The starting design is a 72-residue minibinder that lays two helices against a largely helical patch of an archaeal TIGR00270 family protein.

Target: MECELCGLVLDTERKVSVGGSTVSVCEHCTRYGKEIFTRNVEASKIGQSNYKIPEEAFLVDDFGKMISQQRQKLEMTQKEFGVFLGVKLSELKMIENGKLRPDDTTVKKMGNKLGLSLFE

Starting binder: HHLSEEEILKEMKEEILEEIVRILNKMFDKRFEKEKKLYEQGEITEEELDQYEIAYYQQMLDIMVEARKLLQ

Folding the sequences together gives this model.
Amino acid sequence: MECELCGLVLDTERKVSVGGSTVSVCEHCTRYGKEIFTRNVEASKIGQSNYKIPEEAFLVDDFGKMISQQRQKLEMTQKEFGVFLGVKLSELKMIENGKLRPDDTTVKKMGNKLGLSLFE
Amino acid sequence: HHLSEEEILKEMKEEILEEIVRILNKMFDKRFEKEKKLYEQGEITEEELDQYEIAYYQQMLDIMVEARKLLQ
Repeated sequence: MECELCGLVLDTERKVSVGGSTVSVCEHCTRYGKEIFTRNVEASKIGQSNYKIPEEAFLVDDFGKMISQQRQKLEMTQKEFGVFLGVKLSELKMIENGKLRPDDTTVKKMGNKLGLSLFE
Repeated sequence: HHLSEEEILKEMKEEILEEIVRILNKMFDKRFEKEKKLYEQGEITEEELDQYEIAYYQQMLDIMVEARKLLQ
């Protein structure tokens, strides 16, 4: 099978949503769409592709508080900070209150955007 | 309810800063695409890609600090 975006021969099939359509793409082209996630299928594909997954990574203590403190240091509102991080305002509020833990991919992106190590 | 002039100005400044963040996100995503392509081509490592991303967002934060000073 071939990637519908770049034409590379695929060893594993990955499906993403692009403009409301589901297409089969290679690992590199998943960045151009929202990957369709299922609880067990996503984990299986990651293990098969030898992706580096931080299996032993743990969030720092009081992750939500650290995020809120960084926002306050930057003098940003939650609305502004959510736009900066690419996180919905409602989700950011839950994150800062400790009620929602983002997935590891999101945490890594937040760390890169803030210049912080958010995993122990 | 009637907002004071100070409250209206504060809200306008916050909206301007929010829009500036949206514009900068779009510009930096476009710039970062070049480094993503280099990584996909094997020209740079994942660590080098992360370093570019960190540097781009630090530059964005520096710009936001200056933008906030101008709106005071």

On the binder's first helix, Glu14, Glu18, Val21 and Arg22 cover the target's Thr77, Lys79, Glu80, Val83 and Phe84, while Asn25 hydrogen-bonds to the Val83 backbone. On the second, Asp50 pairs with target Lys108, and Glu53 and Ile54 meet target Asn112. Binder Tyr57, Met60 and Leu61 gather around target Phe84, Met64 touches target Met76, and Arg68 reaches target Glu75 and Glu80. All structures and effects on binding are computed, and none has been tested by experiment.

The first round combines L49K/Y57F, and the modelled interface deteriorates relative to the parent, the best design so far. Binder position 49 has no lasting target contact either way. Phe57 keeps the tyrosine's contact with target Lys113 but loses Phe84, a possible cause, although the two mutations cannot be judged separately.

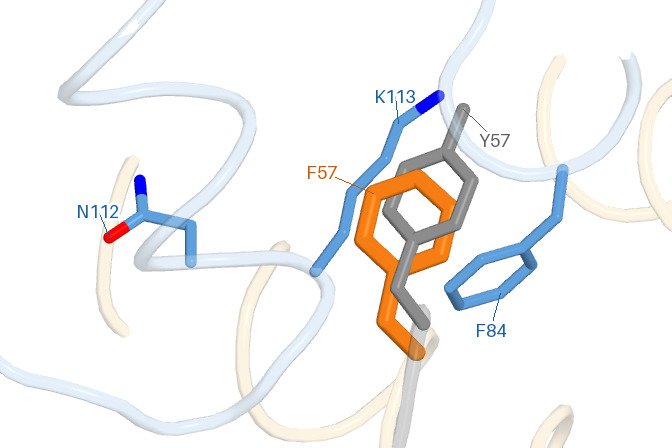
Y57F is shown with the old side chain in gray, the new one in orange, and target Phe84, Asn112 and Lys113 in blue. Each close-up shows one of several predicted models, with close polar atoms joined by dashes; some don't hold up in repeat predictions, and the text doesn't count them.

With Y57V/L61M, the modelled interface deteriorates sharply. The parent's Tyr57 and Leu61 together cover target Leu74, Phe84 and Lys113. The variant cannot be placed reliably on the target, so there are no new contacts from which to assign blame.

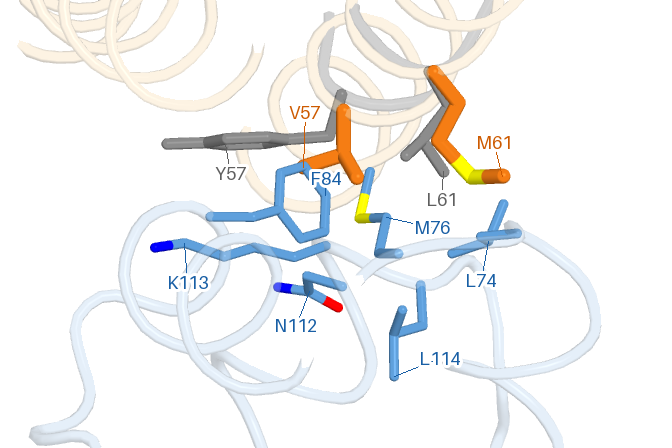
Y57V/L61M is overlaid on the parent's pose, beside target Leu74, Met76, Phe84, Asn112, Lys113 and Leu114.

E40K leaves the modelled interface essentially unchanged. Neither glutamate nor lysine at this first-helix position holds a contact with the target, which probably explains why reversing the charge matters so little.

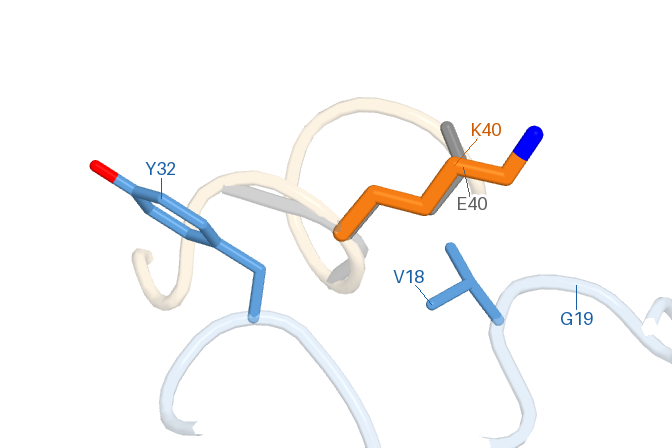
E40K appears with target Val18, Gly19 and Tyr32.

The next round tries E40T, and the modelled interface again holds level. The small, neutral threonine engages the target no more than glutamate does, and the starting design remains the parent.

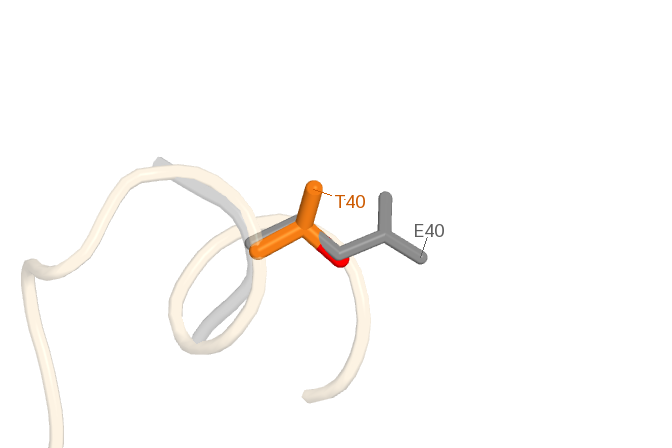
E40T is shown with no target residue near enough to draw.

Under E18M/L61V, the modelled interface deteriorates. Binder residue 18 trades target Val83 for Glu80, and the shorter Val61 still reaches target Leu74 and Phe84. The binder shifts, its Glu14 gaining a hydrogen bond to target Thr77 as its Arg22 leaves Val83. Either mutation could be responsible.

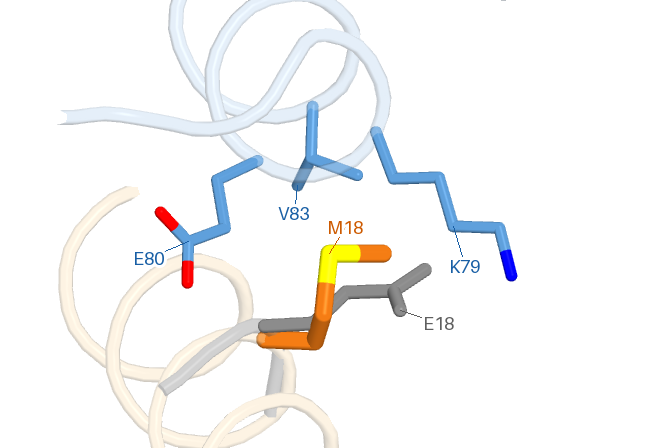
E18M is drawn beside target Lys79, Glu80 and Val83.

E18V follows, and the modelled interface improves. Val18 rests on target Lys79 and Glu80, where glutamate touched Lys79 and Val83. Binder Glu14 gains a hydrogen bond to target Thr77 and contact with Lys79, and binder Leu17 now meets Glu80. A compact, uncharged side chain plausibly lets this helix settle beside the acidic Glu80. E18V is carried forward.

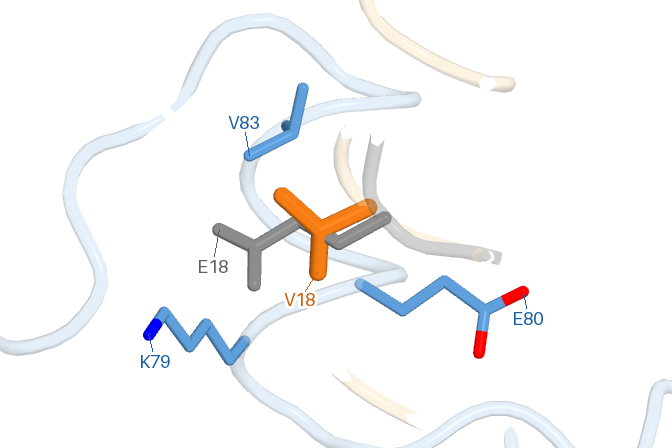
E18V is seen with target Lys79, Glu80 and Val83.

On this new parent, L61F makes the modelled interface deteriorate severely. Phenylalanine retains the leucine's contacts with target Leu74 and Phe84 and adds Met76, so the contacts alone do not explain the result. The rigid ring may fit this hydrophobic site poorly despite touching more of it.

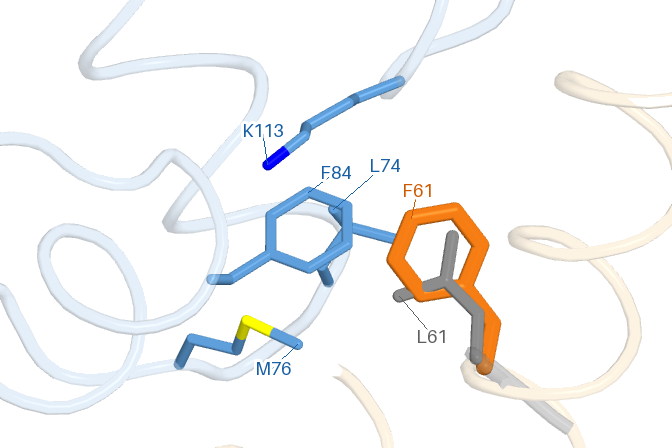
L61F is shown among target Leu74, Met76, Phe84 and Lys113.

With R68M, the modelled interface deteriorates. Methionine still lies against target Glu75 and Met76, but cannot reproduce the arginine's hydrogen bond to the Glu75 backbone or its salt bridge to Glu80, probably the main cost. Elsewhere, binder Glu14 approaches the like-charged Glu80 and binder Tyr57 leaves target Phe84, although binder Gln58 gains a hydrogen bond to the target's Leu114 backbone.

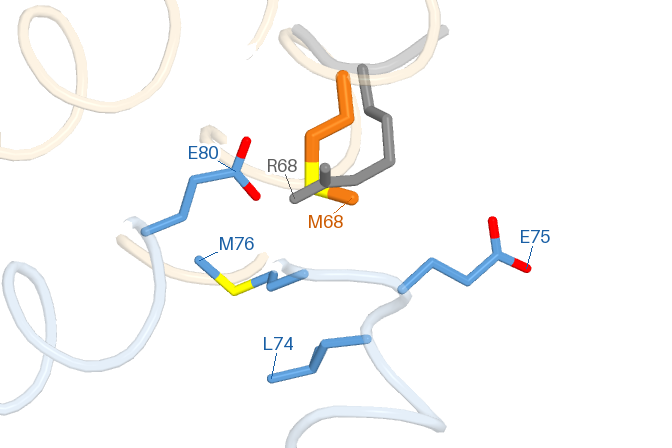
R68M appears beside target Leu74, Glu75, Met76 and Glu80.

D50E makes little difference to the modelled interface. In the parent, Asp50 pairs with target Lys108 and hydrogen-bonds to Asn112. The longer glutamate bridges to target Lys34 as well as Lys108 but merely touches Asn112, while binder Glu47 meets target Gly19. Gains and losses seem to cancel, and Asp50 stays.

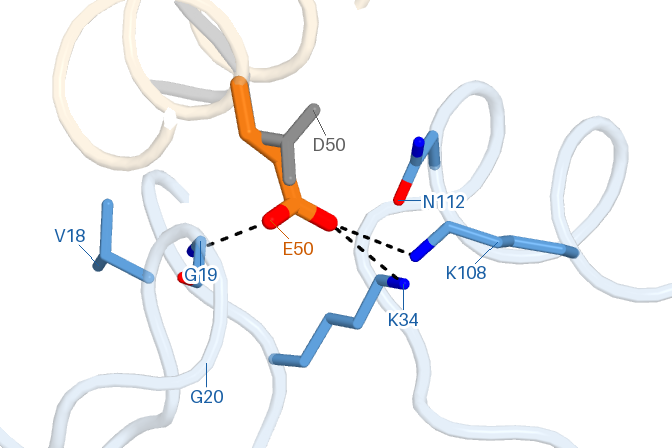
D50E is drawn with target Val18, Gly19, Gly20, Lys34, Lys108 and Asn112.

After Y57W, the modelled interface is about as good as before. Tryptophan lies against target Phe84 and Lys113 just as tyrosine does, so the larger ring apparently adds nothing useful. It is not retained.

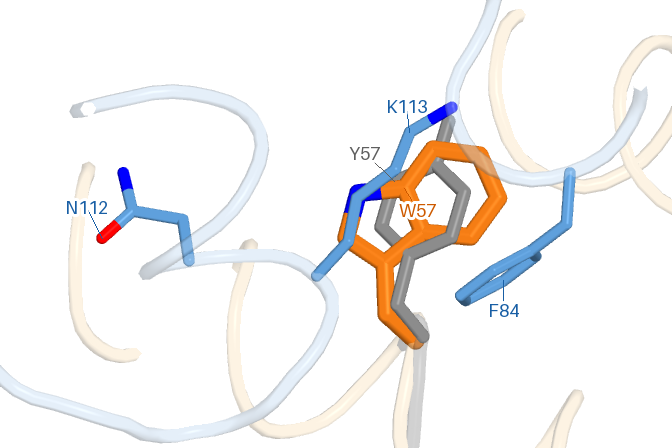
Y57W is shown next to target Phe84, Asn112 and Lys113.

The next round pairs V21L/Y57N, and the modelled interface improves. Leu21 contacts target Glu80 and Phe84, where valine met Val83 and Phe84. Asn57 gives up Phe84 but hydrogen-bonds to target Lys113, and binder Glu14 moves against Glu80 despite their like charges. The larger leucine may cover the target's ring while the amide suits the lysine, though neither effect is isolated. Both mutations enter the parent.

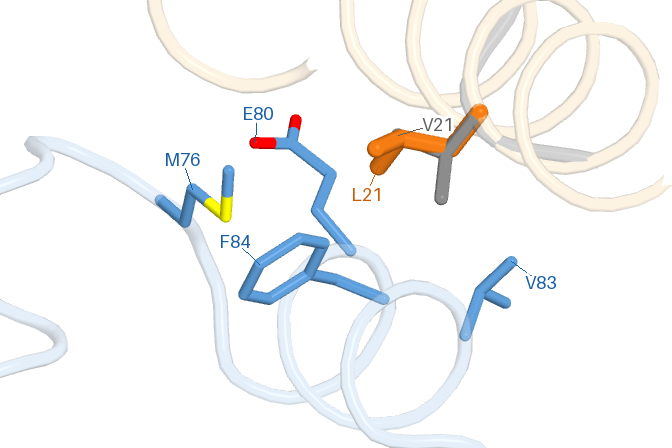
V21L is seen with target Met76, Glu80, Val83 and Phe84.

When D50K is introduced, the modelled interface deteriorates. Lysine loses the aspartate's links to target Lys108 and Asn112, as might be expected when a positive charge replaces the partner of another lysine. The binder shifts, and its Glu53 hydrogen bond and Ile54 packing with Asn112 disappear too. A new hydrogen bond from binder Asn57 to the Asn112 backbone evidently fails to compensate.

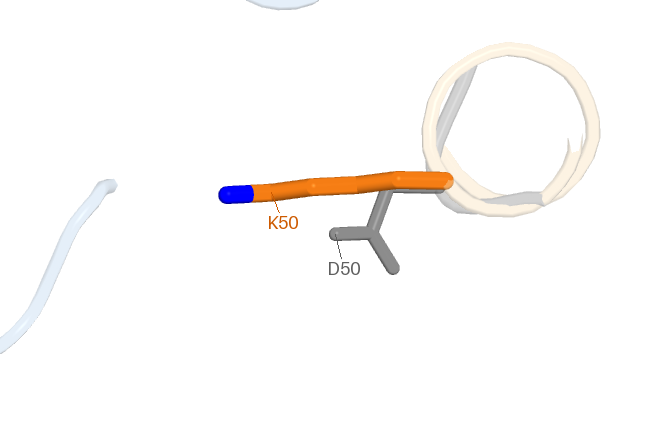
D50K appears with no target residue within drawing range.

Q58A/R68P also causes the modelled interface to deteriorate. Binder Gln58 only grazes target Lys113, Leu114 and Gly115, whereas Ala58 touches target Arg31, and binder Glu46 gains a salt bridge to target Lys108. Pro68 loses the arginine's hold on target Glu75 and Glu80 and may disturb the helix. That loss echoes R68M, although Q58A could contribute.

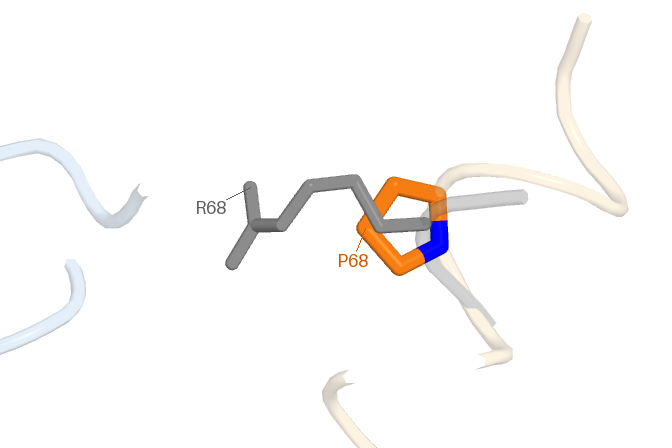
R68P is shown without target residues, none being close enough to draw.

With V18Q/R22W, the modelled interface deteriorates markedly. Gln18 keeps the valine's contacts with target Lys79 and Glu80, and Trp22 leans on target Val83, which arginine only brushed. However, the binder moves, and its Glu14 loses target Thr77 and Lys79. Added bulk at either position may lever the first helix out of place.

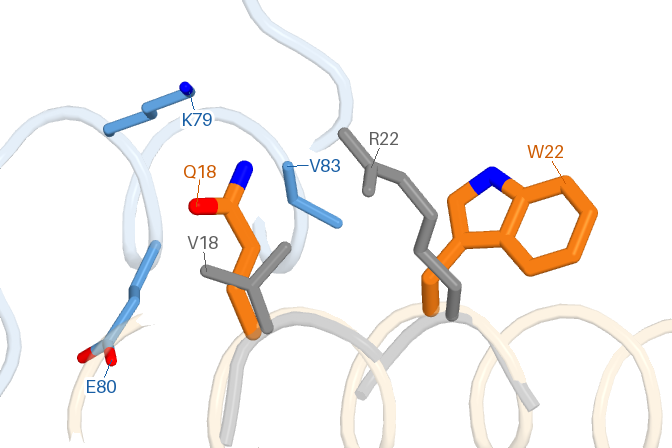
V18Q/R22W is drawn with target Lys79, Glu80 and Val83.

E53D/D62A comes next, and the modelled interface improves. Asp53 touches and hydrogen-bonds to target Asn112 as glutamate did, while binder position 62 has no persistent contact before or after. The contacts therefore offer no explanation. A shorter, less flexible acid or a helix-favoring alanine could help, and both mutations are kept.

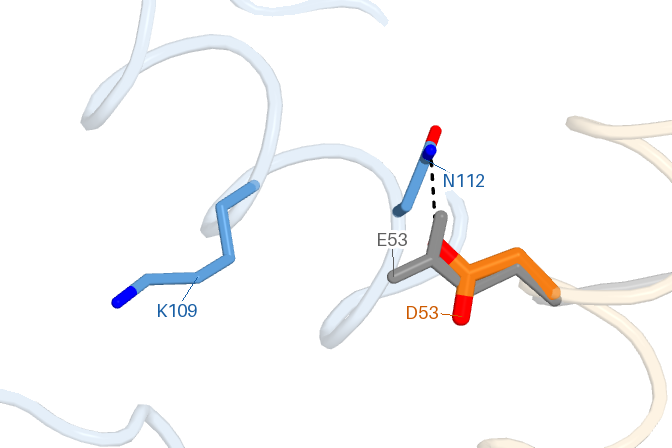
E53D appears beside target Lys109 and Asn112.

Under I54N/R68M, the modelled interface deteriorates greatly. Asn54 scarcely reaches target Asn112, on which isoleucine rested. Asn112 also loses its hydrogen bond with binder Asp50 and its packing with binder Asp53, though its backbone gains a bond to binder Asn57. Met68 touches target Met76 but gives up Glu75 and Glu80. Weakening both ends of the second helix's contact surface may explain the size of the drop.

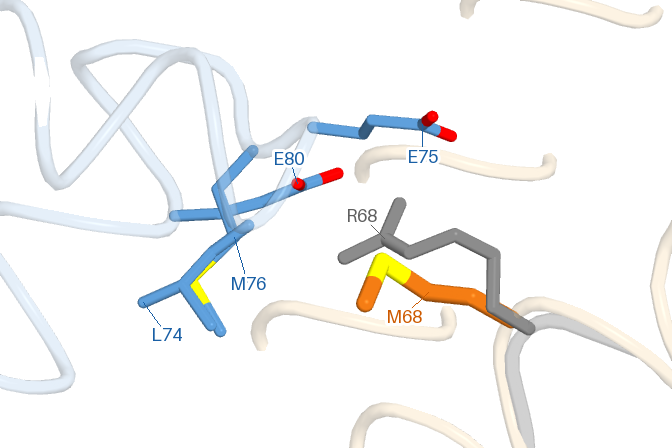
R68M is seen with target Leu74, Glu75, Met76 and Glu80.

The best design overall carries E18V/V21L/E53D/Y57N/D62A. Its interface is confidently modelled, and its predicted binding is far better than that of the starting design.

Final binder: HHLSEEEILKEMKEEILVEILRILNKMFDKRFEKEKKLYEQGEITEEELDQYDIAYNQQMLAIMVEARKLLQ

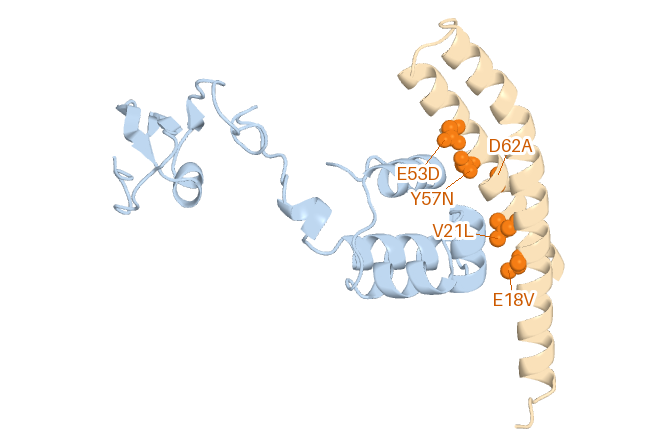
The whole final complex shows the target in pale blue and the binder in pale orange, with side chains that differ from the start as orange spheres.

For this target, the predictions favor a hydrophobic center flanked by polar anchors. Binder Leu21, Met60 and Leu61 surround target Phe84, and every variant that replaces Leu61 fares worse. On the first helix, a small nonpolar residue at 18 suits target Lys79 and Glu80, while Glu14 and Asn25 hydrogen-bond to target Thr77 and the Val83 backbone. Binder position 57 need not be aromatic, since an asparagine bonded to target Lys113 serves well alongside Leu21.

On one flank, the models favor an acid at binder position 50 facing target Lys108, with binder Asp53 and Ile54 against target Asn112. On the other, they favor binder Arg68, which ties the target's Glu75 backbone and Glu80 to the second helix. The changes to avoid are phenylalanine at binder position 61, a positive charge at 50, loss of Arg68, and larger side chains at 18 and 22 together.